Side chains at the interface of a minibinder and LINE-1 ORF1 protein

The target is the ORF1 protein of the LINE-1 retrotransposable element from Artiodactyla, an RNA-binding protein. The sequence used may cover only part of it.

Target sequence: MKNTITEIKNSLETTNSRIQEAEEQISGVEDRLVEITNAEQKREKRLKRNEESLRELWDNIKCTNIHIIGVPEGEEREKGTAKIFEEIIAKNFPNMGKEPLTQIQEAQRVPYKINPRRNIPRHILIKLTKIKDREKILKVAREKKQITYKGTPIRVLADFSAETLQAGREWHNIP

Starting binder, 64 residues: NRRLRRIARILLRRARRQLARASSPAERYRIAQYYANIVRRLAHRLDDDYVYYDFLDALYELMQ

A model of the two together, with the target as the first chain:
């Protein structure tokens, strides 16, 4: 009778120790799950931030400027550079110029300083609000044989920007 | 800025050689972007923007 009670008591102590060990192992697994979850959340935040940075680079590429080359100096005095651009579009790109949604964000001569020693008109820089409008204009400009302003031959070309070069490498990895 | 214009001429000559060897429109565009951006940064840093636009004009002629 006493030996049986002592054996049961020892067996209970052994069982309790094994339960404690199991609880410690479960707690360790739970700690590891928290660590893994936190690391995954950190990774997800990094990925989201990288996606936002790539989207910003993409938007900068899409904001690449248009250059108009060959418009005589001083034409903008009467009506501004934005109006000159609108007339070029209306004359040479009739499907584009009839849409009221071609929005000009910037329109100016570049560089700002006039160099009186130069005979060549400065470029007119155009930045459009809508990237689709820019792409349409540049595509049509590449296809047309001649683009004119008041009978004068002009060129409508894209600027080669730093954002376009760097994003071009990374862009190939983005659908 | 006499030195910047000299550098721009050297870079244009290199661009011409690389454009002549380029096998696709995409490669030609990347070559043009590479050299235009170098000259743009140098022209901006040295406060002589006309060198950049003169370089662009020459580069557009090469891209025809």
């Amino acid at each position: 009778m006493k030996n049986t009670i002592t054996e049961i008591k020892n067996s209970l102590e052994t069982t309790n120790s094994r339960i404690q060990e199991a609880e410690e192992q479960i707690s360790g697994v739970e700690d590891r799950l928290v660590e893994i979850t936190n690391a995954e959340q950190k990774r997800e935040k990094r990925l989201k931030r990288n996606e936002e940075s790539l989207r910003e680079l993409w938007d900068n590429i899409k904001c690449t400027n248009i250059h108009i080359i060959g418009v005589p100096e001083g034409e903008e005095r009467e009506k501004g550079t934005a109006k000159i651009f609108e007339e070029i579009i209306a004359k040479n790109f009739p499907n584009m110029g009839k849409e009221p949604l071609t929005q000009i964000q910037e329109a100016q001569r570049v560089p700002y300083k006039i160099n009186p020693r130069r005979n060549i008109p400065r470029h007119i820089l155009i930045k459009l609000t809508k990237i689709k409008d820019r792409e349409k204009i540049l595509k049509v400009a590449r296809e047309k044989k001649q683009i004119t302003y008041k009978g004068t031959p002009i060129r409508v070309l894209a600027d080669f920007s730093a954002e376009t070069l760097q994003a071009g490498r990374e862009w190939h990895n983005i659908p | 800025n006499r030195r910047l214009r000299r550098i721009a001429r050297i870079l244009l000559r290199r661009a011409r050689r690389q454009l002549a060897r380029a096998s696709s429109p995409a490669e030609r565009y990347r070559i043009a972007q590479y050299y235009a951006n170098i000259v743009r940064r140098l022209a901006h840093r040295l406060d002589d923007d006309y060198v950049y636009y003169d370089f662009l004009d020459a580069l557009y002629e090469l891209m025809q």

The site combines strands and loops. Target Phe160 lies in a loop between the binder's second and third helices. Nearby strands present Ile69, Arg155 and Leu157, and another target loop runs from Pro111 through Arg118. Every structure and change in binding described here is a prediction, not a measurement. Each variant is built on the best design so far, called the baseline, and all swaps are in the binder.

(1) L56N replaces a third-helix leucine that rests against target Phe160. Relative to the baseline, it is predicted to bind better. Asn56 hydrogen bonds to the backbone of target Ala158 and Phe160. The binder shifts, gaining hydrogen bonds to target Ser161 while losing one to His123 and some contacts made by its own Tyr60. The likely benefit is that an amide can pair with exposed backbone, which leucine cannot. L56N is carried forward.

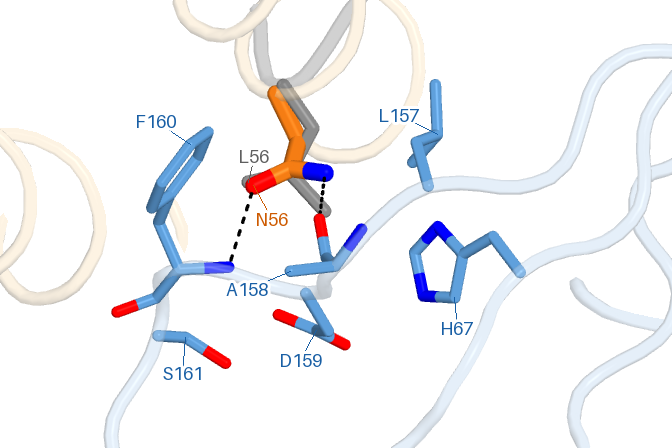
L56N beside target Ala158 and Phe160, with the old side chain gray, the new one orange and target residues blue. Each close-up shows one of several predicted models, with close polar atoms joined by dashes; the text counts only contacts that most of the models share.

(2) N56H puts a ring in place of the asparagine that bonds to the backbone of target Ala158 and Phe160. As modelled, the variant looks like a much worse binder than the baseline, and it cannot be placed reliably. Histidine can also hydrogen bond, so its bulk and geometry are the likely problem. Asn56 stays.

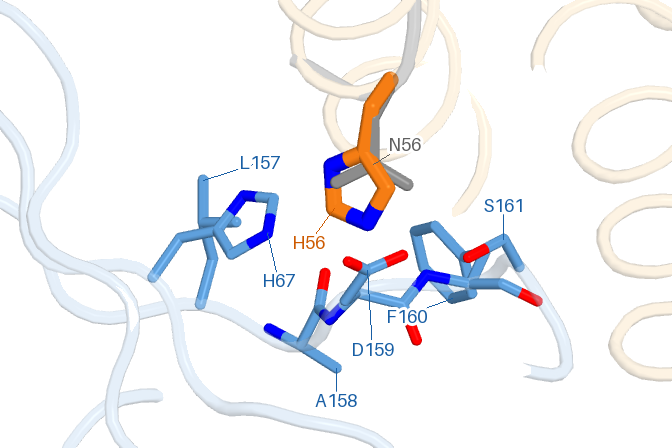
N56H overlaid near target Ala158, Asp159 and Phe160.

(3) Y50A, D54K and N56G alter three third-helix anchors: Tyr50 lies along target Pro111, Asn115, Arg118 and Arg122, Asp54 forms a salt bridge with Arg118, and Asn56 holds the target backbone. The set appears to impair predicted binding severely and is dropped. No dependable pose emerges. Removing a ring, reversing a charge and deleting an amide could each be costly, and their effects cannot be separated here.

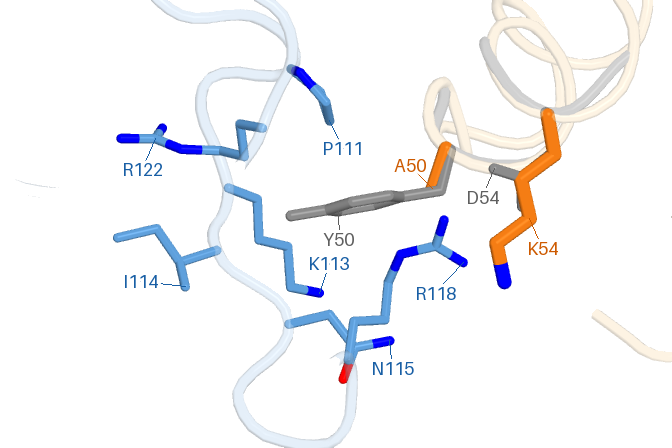
Y50A and D54K overlaid near target Pro111, Asn115, Arg118 and Arg122.

(4) A36L enlarges a second-helix alanine that touches target Phe160. Compared with the baseline, it is expected to bind far worse, and its position on the target is uncertain. Leucine often suits an aromatic neighbor, but here there may be room for little more than a methyl group. Ala36 remains.

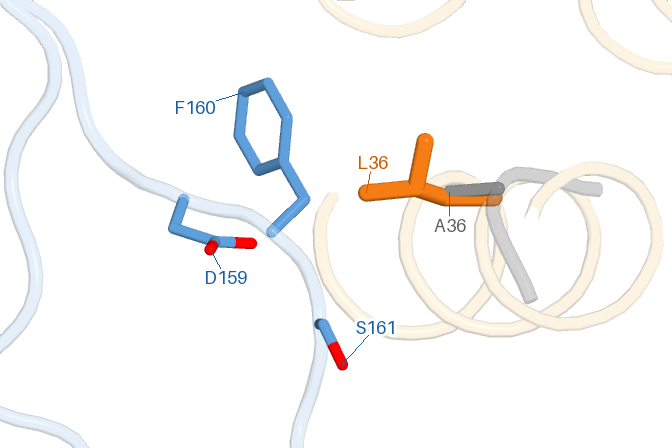
A36L beside target Asp159, Phe160 and Ser161.

(5) D54Q neutralizes and lengthens the aspartate paired with target Arg118. In the prediction, this looks like a much weaker binder than the baseline, with no trustworthy pose, and it is set aside. Glutamine cannot form a salt bridge, which suggests that the charge matters, though the added length may contribute.

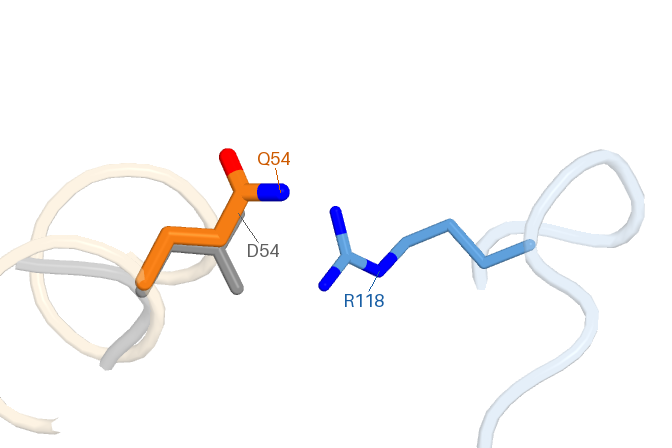
D54Q overlaid near target Arg118.

(6) R41M, N56V and Y60W replace an arginine that grazes target Leu165, the backbone-binding asparagine, and a tyrosine lying on target Leu157 and Phe160. Together they appear to weaken computed binding greatly, so none is kept. The complex cannot be modelled with confidence. Valine's side chain cannot make Asn56's hydrogen bonds, making it a suspect, but this variant does not isolate it.

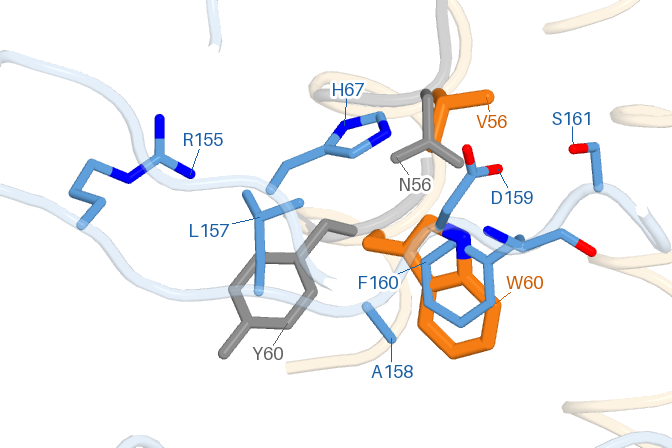
Y60W and N56V overlaid near target Leu157, Ala158 and Phe160.

(7) D57E adds one methylene to a third-helix aspartate that forms a salt bridge with target Arg155. Relative to the baseline, it is predicted to bind far better. Glu57 keeps the bridge and also packs against target Ile69, Arg155 and Leu157. The longer chain seems to cover nonpolar surface on the strands while still delivering its charge. D57E joins the baseline.

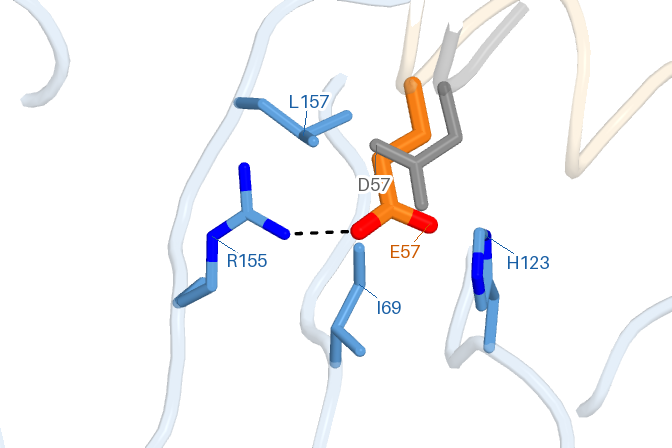
D57E beside target Ile69, Arg155 and Leu157.

(8) R40L replaces a second-helix arginine that hydrogen bonds to target Ser161 and leans on it and Leu165. The modelled variant looks like neither a better nor a worse binder than the baseline. Leu40 retains only the Leu165 contact. Either the hydrogen bond is worth little or nonpolar packing compensates for it. The baseline is unchanged.

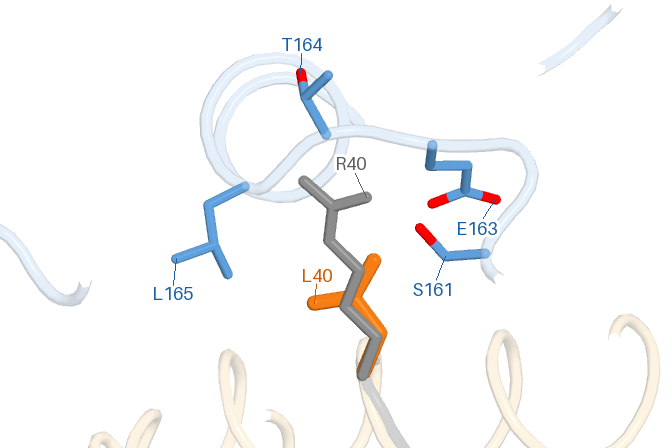
R40L beside target Ser161 and Leu165.

(9) A26V, D49E and E61L change an alanine with no stable target contact, an aspartate against target Pro111, and a glutamate bridged to target Arg155. They appear to have almost no net effect on predicted binding and are not adopted. Val26 makes no lasting contact, Glu49 still meets Pro111, and Leu61 only brushes Arg155, while binder Arg41 gains contact with target Leu165. The bridge from position 61 may be dispensable, perhaps because Glu57 already engages that arginine.

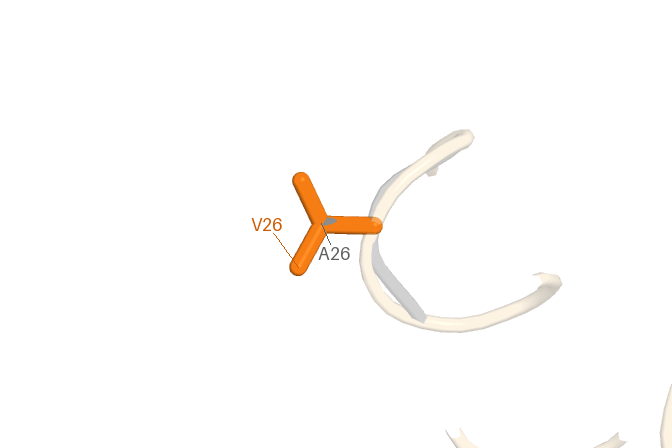
A26V, with no target residue close enough to draw.

(10) R40K, R41A and Y60W replace the arginine bonded to target Ser161, a neighbor with no persistent contact, and the tyrosine on target Leu157, Ala158 and Phe160. Against the baseline, this combination is expected to bind better. Lys40 keeps the hydrogen bond but packs less, Ala41 has no steady partner, and binder Tyr52 stops packing against Ser161. Trp60 preserves the tyrosine's contacts and reaches target Leu138 too. Wider hydrophobic coverage is a plausible cause, although the credit belongs to the set. Tryptophan evidently can fit here, which points to the other swaps in variant 6. All three are carried forward.

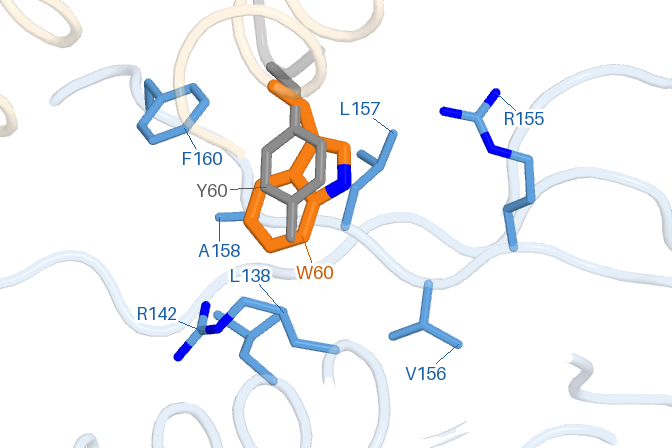
Y60W beside target Leu138, Leu157, Ala158 and Phe160.

(11) A36Q puts a longer, polar side chain in place of the alanine against target Phe160. As computed, the variant looks like a far poorer binder than the baseline, and it is discarded. Gln36 still touches Phe160, but the binder moves, and its Lys40 and Tyr52 lose hydrogen bonds to target Ser161. Since leucine also fares badly, size is the likelier obstacle than polarity.

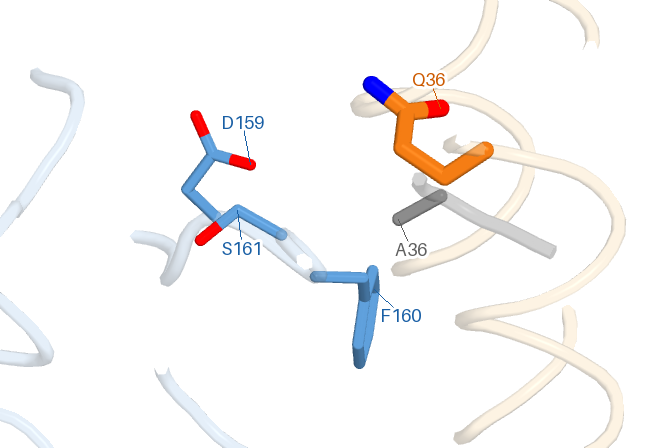
A36Q beside target Phe160 and Ser161.

(12) Q33F, Y34S and N56T replace a glutamine that bonds to the target Phe160 backbone and touches Ala162, a tyrosine against target Ile174, and the backbone-binding asparagine. The trio appears to impair modelled binding sharply and is not kept. Phe33 packs on target Trp58, Ser161 and Ala162, Ser34 loses its partner, and Thr56 scarcely reaches target Leu157 and Ala158. Other packing appears, including binder His44 against target Trp171, but backbone hydrogen bonds from binder positions 33, 52 and 56 vanish. The new packing apparently cannot repay these losses.

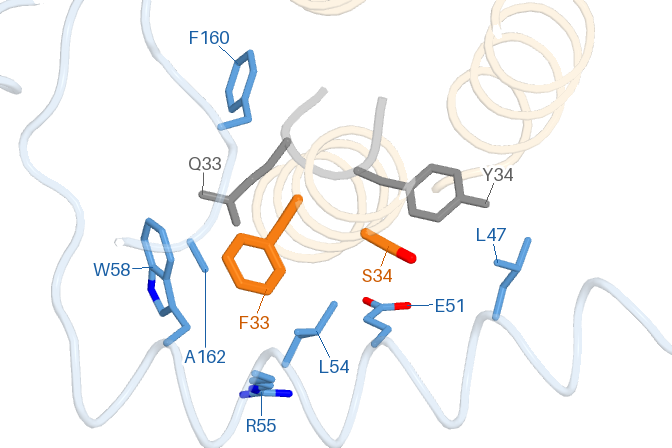
Q33F and Y34S near target Trp58, Phe160 and Ala162.

(13) D54T substitutes a small, neutral residue for the aspartate bridged to target Arg118. Relative to the baseline, it is predicted to bind worse. Thr54 hardly meets the arginine, and new packing by binder Ala36 and Tyr52 on target Ser161 does not seem to compensate. As with glutamine, the lost charge is the likely cause. Asp54 stays.

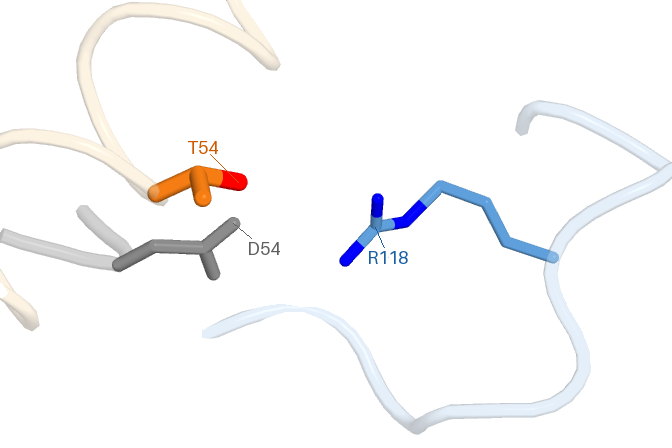
D54T beside target Arg118.

(14) Y53F, L59Y and E61Q alter a tyrosine on target His67, Val110 and Pro111, a leucine on target Phe160, and the glutamate bridged to target Arg155. In the prediction, the variant looks like a much worse binder than the baseline and has no reliable pose, so it is dropped. Variant 9 tolerates losing that bridge, so suspicion falls on the missing hydroxyl at 53 or crowding at 59, neither tested alone.

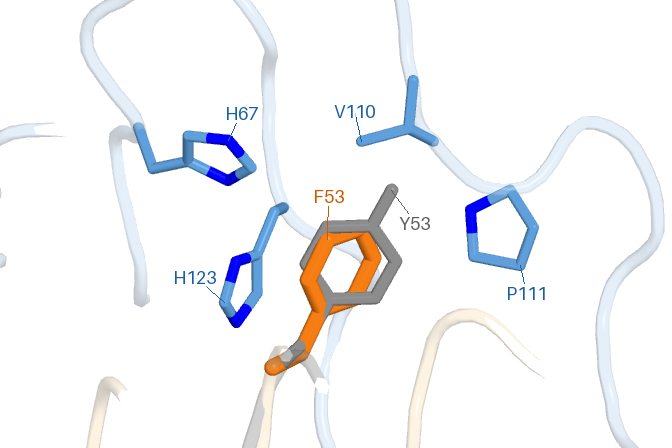
Y53F near target His67, Val110, Pro111 and His123.

(15) N37T, E61F and Q64R change an asparagine bonded to the target Ala162 backbone, the glutamate paired with target Arg155, and the terminal glutamine that skims target Arg142. They appear to leave computed binding about the same, and the baseline stands. Thr37 keeps the hydrogen bond and adds contact with target Leu165. Phe61 lies against Arg155, which binder Glu57 no longer packs against, and Arg64 brings a like charge near Arg142. Gains and losses may cancel.

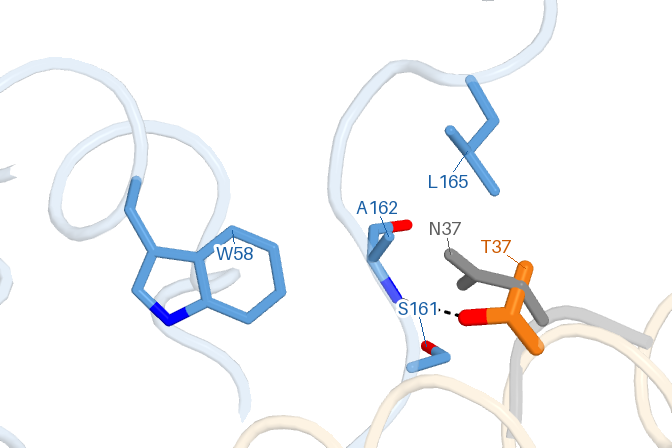
N37T beside target Ala162 and Leu165.

(16) Y50F, D54S and N56K replace the tyrosine that lies along the target loop and bonds to its Asn115 backbone, the aspartate on target Arg118, and the backbone-binding asparagine. Compared with the baseline, this variant is expected to bind far worse and is rejected. Phe50 touches only Arg118, and Ser54 offers that arginine a hydrogen bond in place of a salt bridge. Lys56 bonds to target His67, pairs with Asp159 and rests on Phe160. The binder shifts, making other polar contacts but losing its hold on target Ala162. The new pairings seem a poor substitute for the original anchors.

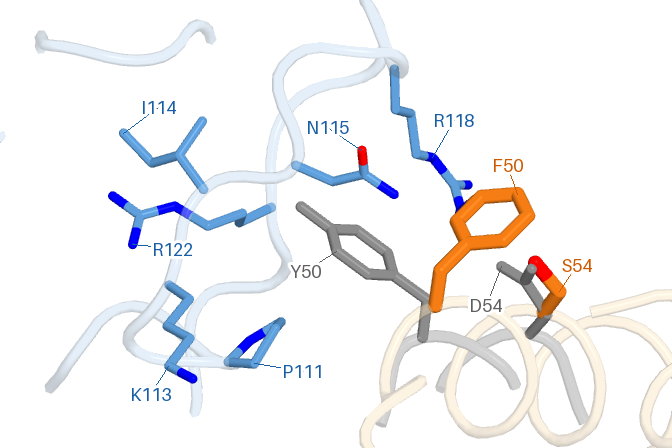
Y50F and D54S near target Pro111, Asn115, Arg118 and Arg122.

(17) D49F, N56G and Q64E replace the aspartate on target Pro111, the backbone-binding asparagine, and the glutamine just within reach of target Arg142. As modelled, the variant looks like a far weaker binder than the baseline, and it is not adopted. Its pose is unresolved. Glycine removes the amide and tends to loosen a helix, a plausible cause, though the other swaps may contribute.

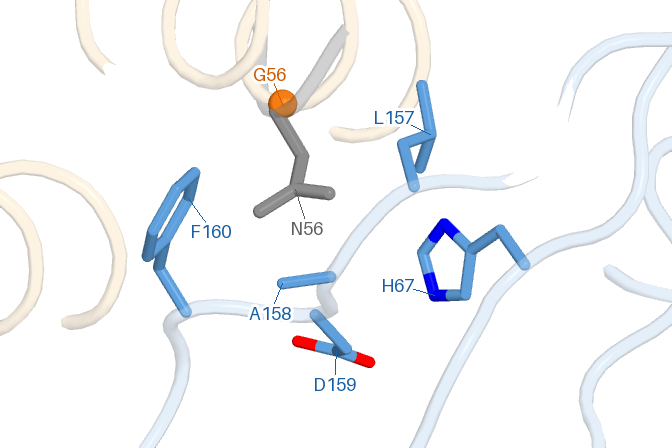
N56G overlaid near target Ala158, Asp159 and Phe160.

The best design overall is variant 10, carrying R40K, R41A, L56N, D57E and Y60W. It is predicted to bind far better than the starting binder, with a confidently modelled interface.

Final binder: NRRLRRIARILLRRARRQLARASSPAERYRIAQYYANIVKALAHRLDDDYVYYDFNEALWELMQ

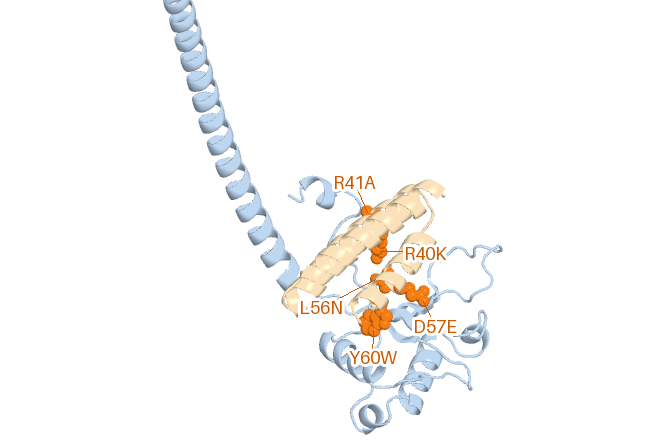
The final complex, with the target pale blue, the binder pale orange and side chains that differ from the start as orange spheres.

The predictions favor a binder that encloses target Phe160 and satisfies the backbone around it. Binder Tyr29, Ala32, Ala36, Leu59, Trp60 and Met63 surround the ring, and position 36 should stay small. Gln33, Asn37, Tyr52 and Asn56 supply backbone hydrogen bonds. Asparagine is the clear preference at 56, where every variant replacing it is predicted to fare much worse, although only leucine and histidine are compared with it in isolation.

The target's arginines favor acids of suitable reach: aspartate at binder position 54 for Arg118, and glutamate at 57 for Arg155 and the adjacent nonpolar surface. A large aromatic at 60 suits target Leu138 and Leu157, and tyrosines at 50 and 53 are best retained around target Pro111, though this evidence comes from combined swaps. Binder positions 40 and 61 seem more forgiving. The changes to avoid, on these predictions, are bulk at 36, loss of negative charge at 54, and giving up the backbone hydrogen bonds at 56 for contacts elsewhere.